# Shaping a minibinder for phosphoglycerate mutase

A tryptophan on a strand near the end of the chain is the landmark of this site on a Bacteroidota phosphoglycerate mutase. All structures and binding effects here are inferred by computation, not observed.

Target sequence: MKYSFIFLLPIFFFSCAMKESQNTLKVMDNENTTTYYLIRHAEKDRSNPKEKDPELIETGIVRAKKWAAIFSEIELDAVYATPFKRTQQTAAPTAISKKIEIQSYEPKAIYKSDFKTITKGKTVLIVGHSNSIPKLTNYLLGEEKYEEIEDSINGNLYIITIQGTKTWSTLLSLE

Starting minibinder, 69 residues: QSEEEEIKEIINFIKLIQAFRENGQPPEKLEAKAKELRESGLLPPSVKIETTFYDSDDEKKKKKKKKKK

Structure prediction before any mutation:
């Protein structure tokens, strides 16, 4: 067996100062970046217009799995969804693959909560509705930019990145 | 081959968005890059993008310029 472990001890002392400087930069970058991914629920059952809590149809189930595939290589710290079958079902494939429990939220209550503080420095997925997702996106962005999602659109991905005083938003419209 | 390939292209583009933001790149550079990727077959043509940028420090600088003038 080789005992090369002993030969490396003197070199370790000289590299500490350079490692400390690099670690400081890395810590600042991670602590200062907040990322939000926001989506509307996938395609719902429309066969009964009086049903207030419809489930996803097969097309919507396929889309929920597509979201999970998209997020498979993207780090997530948390998954939020409104307490409806369609939003929970949209979030579920992603949450299961990440081993993250879905945190339920009420669309109106999120504005009165510590949500921005709780999510600071984290990367989170938020699933909601055609009216509430653009509204929440604008609130997080700090600007009235996005309009209500058209009823036929289920493939919008809103990406907000906040770093210090800088905020970016990108809307990807997927089919 | 299209769906798995499309998903990989979308993932790569999301990673590119974050890299541009970490390097402070302006929104128009991201949009130009998206055009290049579409033309090269590396971003699905059906993917539309809109990008917005805001810096609260720039708003403070604008207020200072107004006060000096």
């Amino acid at each position: 067996m080789k005992y090369s472990f002993i030969f490396l001890l003197p070199i370790f002392f000289f590299s500490c100062a350079m490692k400390e400087s690099q670690n400081t930069l890395k810590v600042m970058d991670n602590e200062n970046t907040t990322t939000y991914y926001l989506i509307r629920h996938a395609e719902k059952d429309r066969s009964n217009p009086k049903e207030k809590d419809p489930e996803l149809i097969e097309t919507g189930i396929v889309r929920a799995k597509k979201w999970a595939a998209i997020f498979s290589e993207i780090e997530l710290d948390a998954v939020y969804a409104t307490p409806f079958k369609r939003t929970q079902q949209t979030a579920a494939p992603t949450a299961i693959s990440k081993k993250i429990e879905i945190q339920s939220y009420e669309p109106k209550a999120i504005y009165k909560s510590d949500f921005k503080t709780i999510t600071k420095g984290k990367t989170v997925l938020i699933v909601g509705h055609s009216n509430s997702i653009p509204k929440l996106t604008n609130y997080l962005l700090g600007e009235e930019k996005y309009e209500e999602i058209e009823d036929s659109i289920n493939g919008n991905l809103y990406i907000i990145t906040i770093q210090g005083t800088k905020t970016w938003s990108t809307l990807l419209s997927l089919e | 081959q299209s769906e798995e390939e499309e998903i990989k292209e979308i993932i790569n583009f999301i990673k590119l968005i974050q890299a541009f933001r970490e390097n402070g790149q302006p929104p128009e550079k991201l949009e130009a890059k998206a055009k290049e990727l579409r033309e090269s077959g590396l971003l699905p043509p059906s993917v539309k993008i809109e990008t917005t940028f805001y810096d609260s420090d720039d708003e403070k600088k604008k207020k200072k310029k107004k006060k000096k003038k």

The binder's first helix lies across the target from Lys66 to that tryptophan, Trp168, while its strand pairs with the target's backbone from Thr165 to Ser173. Each step mutates the current lead, initially the starting design. Mutated residues are always the binder's, and the partners they touch are the target's.

## Ile11Arg, Thr52Asp, Phe53Leu

Q: Helix residue Ile11 rests on Ile70 and Glu73. On the strand, Thr52 hydrogen-bonds to Lys145 and pairs with Ser169, and Phe53 meets Lys166 and Trp168. Do these mutations give the target a stronger predicted partner?

A: Yes, and this becomes the current lead. Arg11 keeps the packing, reaches Ile74, hydrogen-bonds to Ser72 and the Ala69 backbone, and forms a salt bridge with Glu73. Asp52 adds a salt bridge to Lys145, while Leu53 keeps the same neighbours. Complementary charges probably help, though no mutation is isolated.

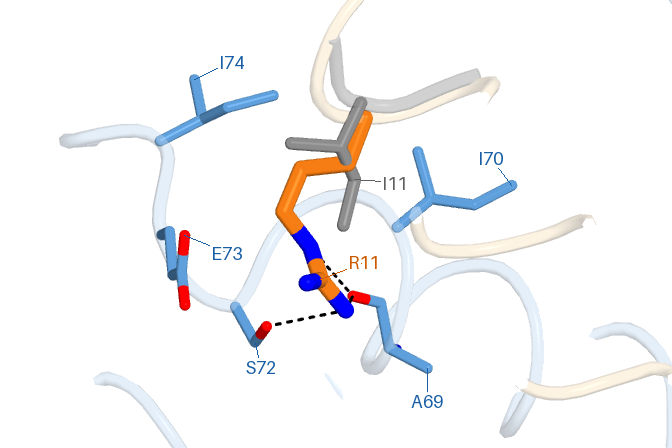
Ile11Arg beside Ala69, Ile70, Ser72, Glu73 and Ile74, with the old side chain gray, the new orange and target residues blue. Each close-up shows one of several predicted models, with close polar atoms joined by dashes; only those that persist from model to model count as bonds in the text.

## Gln25Leu, Thr51Gln, Asp55Tyr

Q: Loop residue Gln25 grazes Trp168, while on the strand Thr51 hydrogen-bonds to Ser169 and Thr170, and Asp55 to Thr165. Is predicted binding better, worse or the same?

A: About the same, so the lead stays. Leu25 remains peripheral, Gln51 loses its hydrogen bonds, and Tyr55 only leans on Lys166. A new salt bridge from binder Lys60 to target Glu143 may compensate.

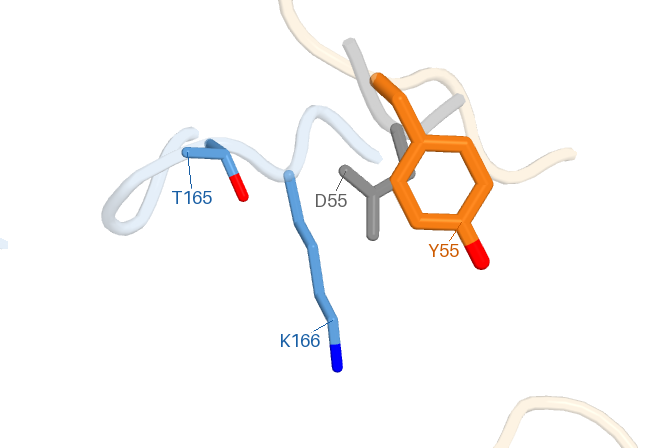
Asp55Tyr with Thr165 and Lys166.

## Arg11Gln, Leu30Phe, Glu59Leu

Q: Arg11 bridges to Glu73. In the later helices, Leu30 brushes Thr170 and Glu59 sits near the like-charged Glu143. Is the variant expected to bind more tightly or more loosely?

A: Far more loosely. Gln11 keeps the hydrogen bonds but loses Glu73 and Ile74, and neither Phe30 nor Leu59 makes steady contact. Those losses may contribute, or the bulkier Phe30 may disturb the binder's fold.

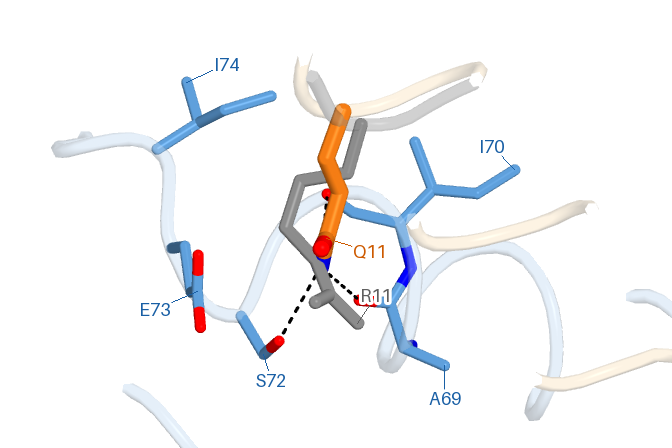
Arg11Gln with Ala69, Ile70, Ser72, Glu73 and Ile74.

## Ile7Val, Arg11Leu, Gly24Ala

Q: Helix residue Ile7 covers Lys66, Ala69 and Ile70, Arg11 supplies polar contacts nearby, and Gly24 in the loop skims Trp168. Does this set make a stronger modelled partner?

A: No, a weaker one. Val7 and Ala24 keep their predecessors' neighbours, but Leu11 only packs against Glu73 and Ile74. A purely nonpolar side chain may suit this partly polar patch less well.

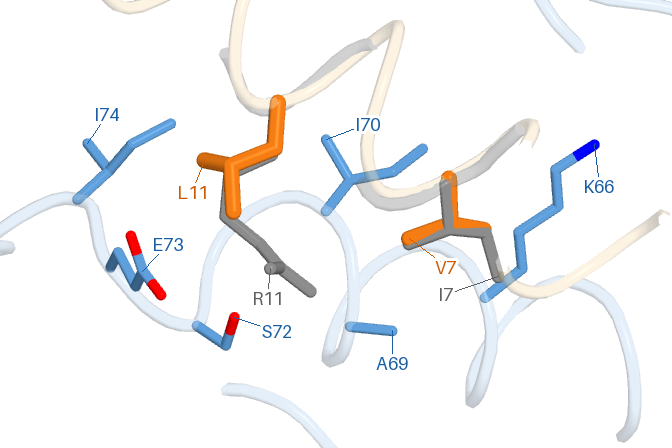
Arg11Leu and Ile7Val with Lys66, Ala69, Ile70, Ser72, Glu73 and Ile74.

## Pro26Met, Lys48Tyr, Asp52Pro

Q: Pro26 lies in a loop away from the target. Lys48 and Asp52 pair with the backbone at Ser173 and Ser169, and Asp52 also bridges to Lys145. Is predicted binding better, worse or unchanged?

A: Far worse, and the binder shifts position. Met26 stays clear and Tyr48 keeps its pairing, but Pro52 loses both partners. Proline has no backbone NH and fits strands poorly, making it the likeliest cause.

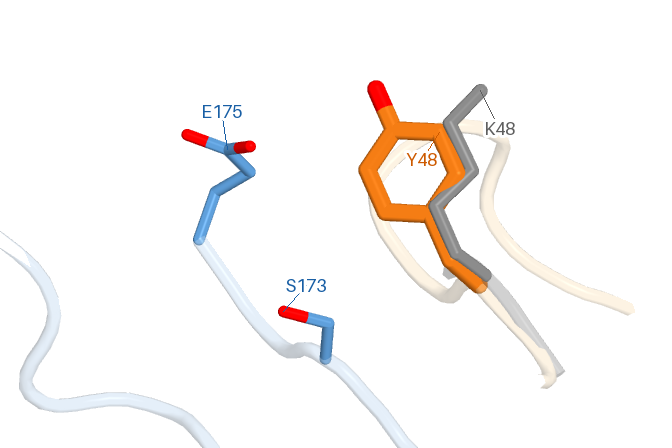
Lys48Tyr with Ser173 and Glu175.

## Ile7Leu, Glu22Arg, Lys48Arg

Q: Ile7 sits against Lys66, Ala69 and Ile70, Glu22 at the helix end hardly reaches Gln163, and Lys48 pairs with Ser173. Does the modelled grip tighten or loosen?

A: Neither; it is about as tight. All three replacements keep the same contacts, suggesting that position 7 accepts a similar aliphatic side chain.

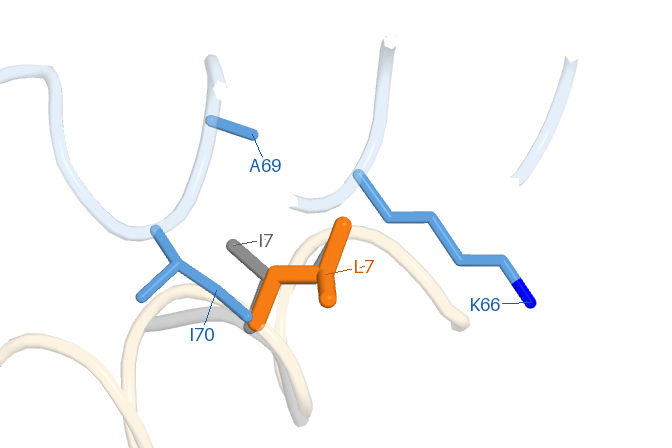
Ile7Leu with Lys66, Ala69 and Ile70.

## Lys48Arg, Glu59Arg

Q: Lys48 holds Ser173 through its backbone, and Glu59 lies close to the acidic Glu143. Could you check whether two arginines make a stronger predicted partner?

A: No, a roughly equivalent one. Arg48 preserves the pairing and Arg59 rests against Glu143. Removing the like-charge encounter brings no clear gain, perhaps because water already screens it.

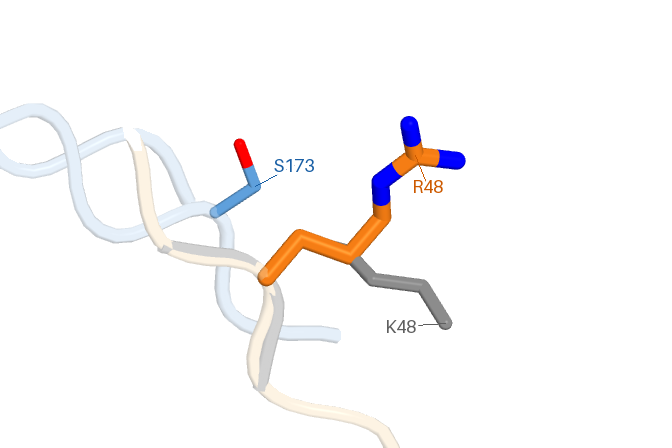
Lys48Arg with Ser173.

## Arg21Asn, Pro45Asp

Q: Helix residue Arg21 packs against Thr161 and Trp168 and hydrogen-bonds to Thr161, Thr170 and the Ile159 and Ser169 backbones. Loop residue Pro45 has no steady partner. Is computed binding better, worse or the same?

A: Better, and both mutations enter the current lead. Asn21 keeps the packing and only the Thr161 hydrogen bond, Asp45 stays clear, and binder Ile17 now meets target Ile159. The contacts do not readily explain the gain. A smaller, neutral side chain may fit more easily, or Asp45 may change the loop.

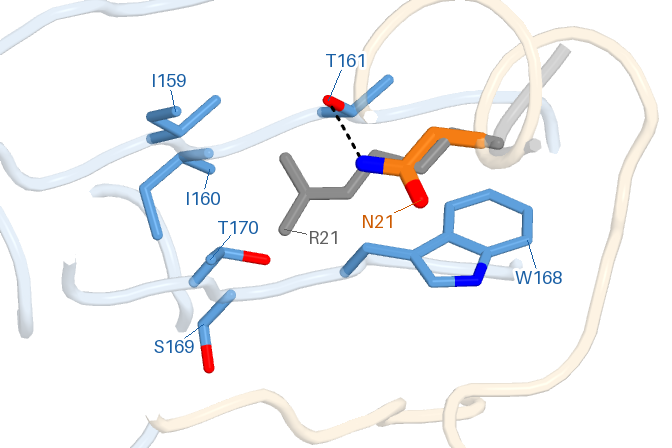
Arg21Asn with Ile159, Thr161, Trp168, Ser169 and Thr170.

## Ser56Ile, Lys62Val, Lys68Gly

Q: Ser56, just past the strand, hydrogen-bonds to the Thr165 backbone, while both lysines in the last helix are off the interface. Should the variant bind more tightly or more loosely in the model?

A: About as tightly. Ile56 keeps the backbone pairing, and Val62 and Gly68 touch nothing steadily. The serine hydroxyl appears dispensable.

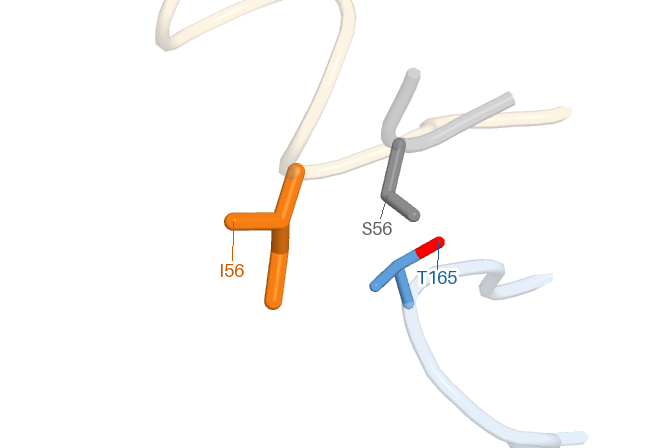
Ser56Ile with Thr165.

## Ile14Tyr, Lys48Glu

Q: Helix residue Ile14 nestles among Tyr37, Ile74, Leu157, Ile159 and Leu172, and Lys48 lies along Ser173. Does this pair give a stronger predicted partner?

A: No, a far weaker one, with no reliable placement on the target. Tyrosine is plausibly too large for this hydrophobic pocket, although the charge reversal at position 48 could also matter.

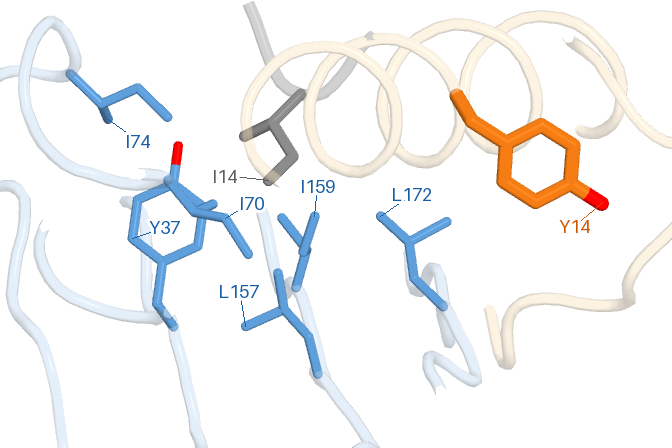
Ile14Tyr, laid onto the earlier design's pose, with Tyr37, Ile70, Ile74, Leu157, Ile159 and Leu172.

## Arg11Thr, Asn21Gln, Asp52Glu

Q: Arg11 bridges to Glu73, Asn21 hydrogen-bonds to Thr161, and Asp52 bridges to Lys145. Is predicted binding better, worse or the same?

A: About the same. Thr11 touches Ile74 and hydrogen-bonds to the Ile70 backbone, Gln21 adds a bond to Thr170, and Glu52 keeps its salt bridge. The Glu73 bridge from position 11 therefore seems replaceable, at least alongside these mutations.

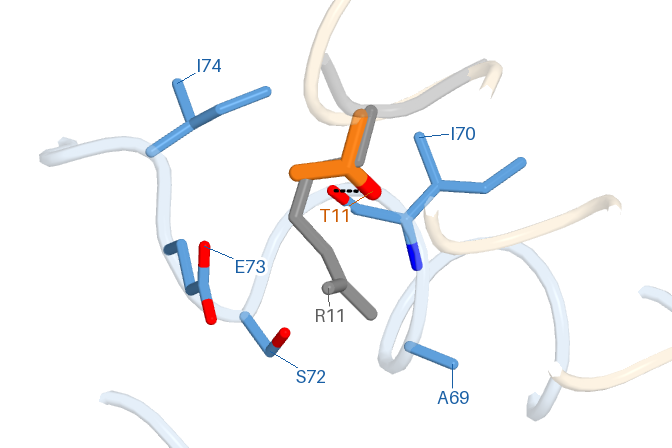
Arg11Thr with Ala69, Ile70, Ser72, Glu73 and Ile74.

## Gln18Ile, Val47Leu

Q: Helix residue Gln18 packs on and hydrogen-bonds to Tyr37, and Val47, just before the strand, touches Leu174. Is tighter or looser binding expected?

A: Neither, and the lead stays. Ile18 keeps only the packing, while Leu47 also reaches Leu172. Extra nonpolar contact may offset the lost hydrogen bond.

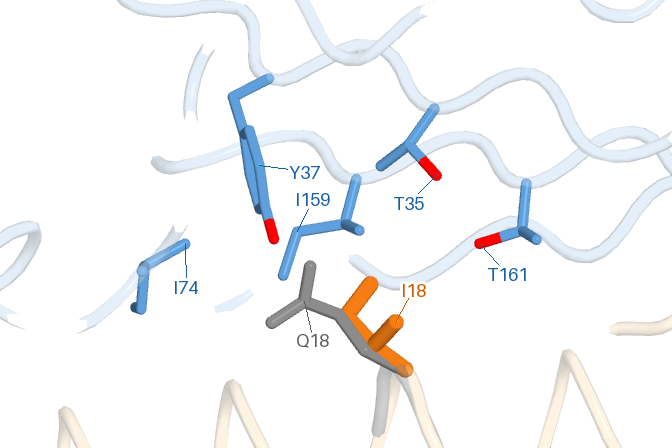
Gln18Ile with Thr35, Tyr37, Ile74, Ile159 and Thr161.

## Asn21Met, Glu22Asp, Tyr54Val

Q: Asn21 bonds to Thr161, Glu22 contacts Thr33 and Gln163, and strand residue Tyr54 rests on Leu141 while pairing with Thr167. Is the result a stronger computed partner?

A: No, a weaker one. Met21 packs without the hydrogen bond and Asp22 loses both partners, while Val54 keeps its contacts and adds Glu143. Binder Gln18 also loses its bond to target Tyr37. Fewer polar links along the helix may account for the drop.

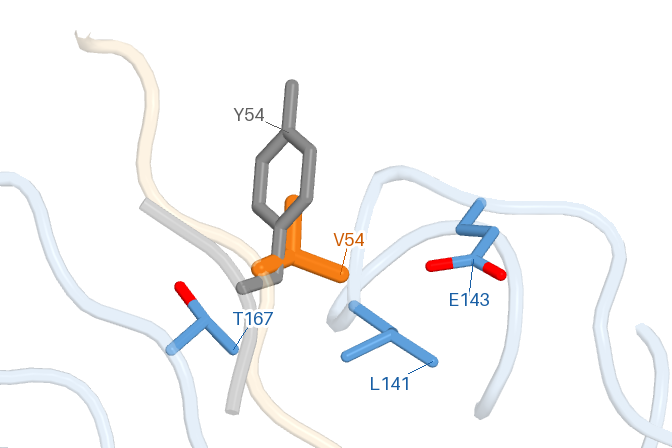
Tyr54Val with Leu141, Glu143 and Thr167.

## Glu6Ala, Lys48Arg

Q: Glu6, early in the helix, only grazes Lys66, and Lys48 pairs with and packs against Ser173. Is modelled binding better, worse or the same?

A: Much the same. Ala6 makes no steady contact, and Arg48 retains the backbone bond, which seems indifferent to this swap.

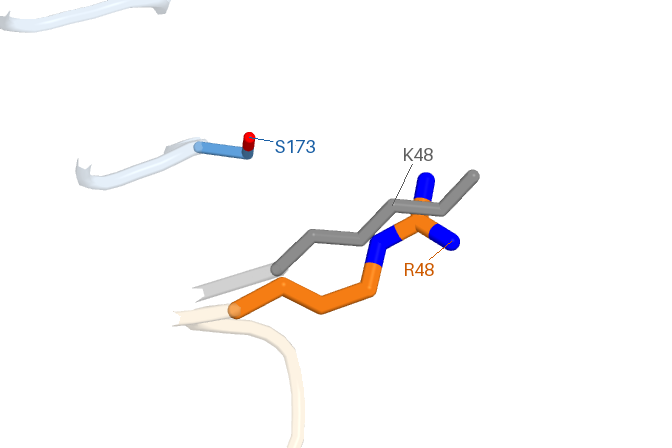
Lys48Arg beside Ser173.

## Gln18Pro, Glu22Lys, Gly24Gln

Q: Gln18 bonds to Tyr37, Glu22 contacts Thr33 and Gln163, and Gly24 brushes Gln163 and Trp168. Is the variant predicted to bind more tightly or more loosely?

A: Far more loosely. Lys22 finds Asn30 and Gln24 meets Lys166 and Trp168, but Pro18 loses Tyr37, and binder Ile17 leaves target Ile159 and Leu172. Since isoleucine is tolerated at 18, proline's distortion of the helix is a likelier cause than the missing hydrogen bond.

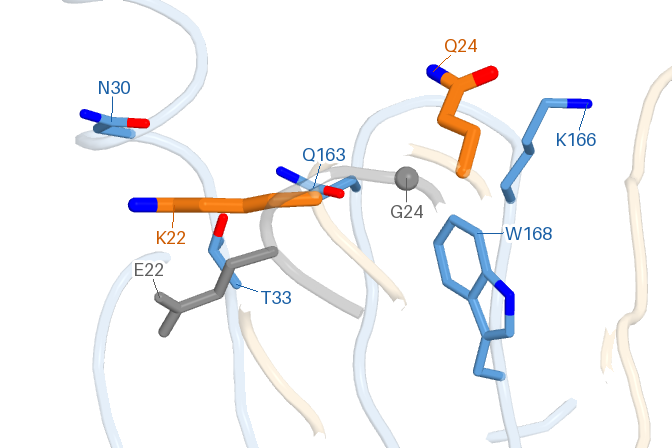
Glu22Lys and Gly24Gln with Asn30, Thr33, Gln163, Lys166 and Trp168.

## Arg11Gln, Glu50Gln, Leu53Asn

Q: Arg11 bridges to Glu73, strand residue Glu50 pairs with and packs against Leu171, and Leu53 covers Lys166 and Trp168. Do these mutations give a stronger predicted partner?

A: No, a weaker one. Gln11 still hydrogen-bonds but loses the salt bridge and Ile74, Gln50 keeps only the pairing, and Asn53 leaves both its neighbours. Lost packing, particularly on the tryptophan, is a plausible cause.

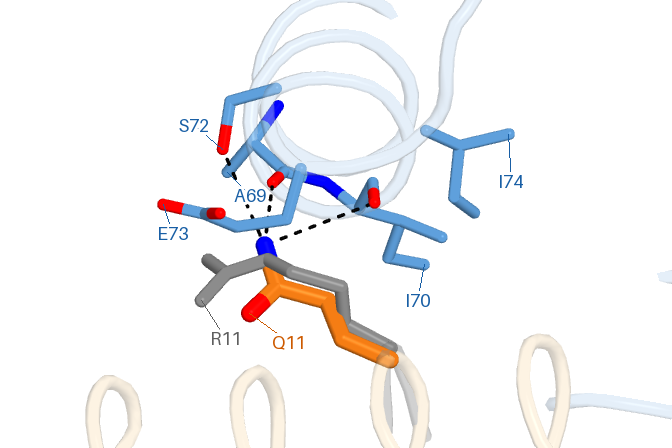
Arg11Gln beside Ala69, Ile70, Ser72, Glu73 and Ile74.

## What the target wants

The best design carries Ile11Arg, Arg21Asn, Pro45Asp, Thr52Asp and Phe53Leu. It is predicted to bind far better than the start, with a confidently modelled interface.

Final sequence: QSEEEEIKEIRNFIKLIQAFNENGQPPEKLEAKAKELRESGLLPDSVKIETDLYDSDDEKKKKKKKKKK

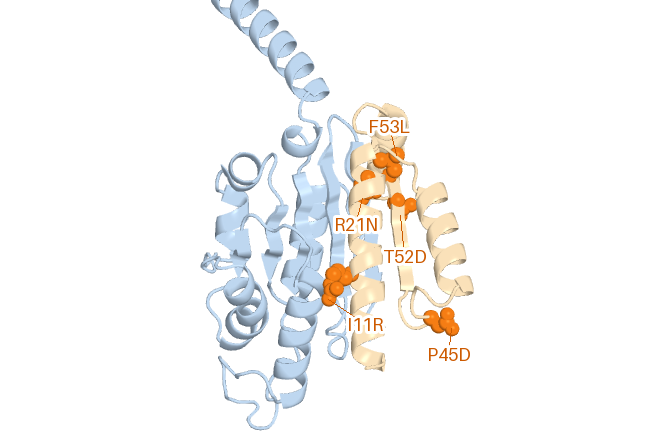
The final complex, with the target pale blue, the binder pale orange and the side chains that differ from the start as orange spheres.

The predictions favor an unbroken helix with nonpolar side chains at binder positions 7, 10, 13, 14 and 17, including isoleucine at 14 in the pocket around target Leu157 and Ile159. Position 11 does best with arginine, or threonine in one combination, both of which hydrogen-bond while touching target Ile74. Position 21 suits a neutral amide that bonds to target Thr161.

They also favor continuous backbone pairing from binder positions 48 to 56, an acid at 52 facing target Lys145, and a hydrophobic residue at 53 against target Trp168. Proline in the helix or paired strand, a bulky ring at 14 and a small polar residue at 53 look best avoided, though each is tested only alongside other mutations.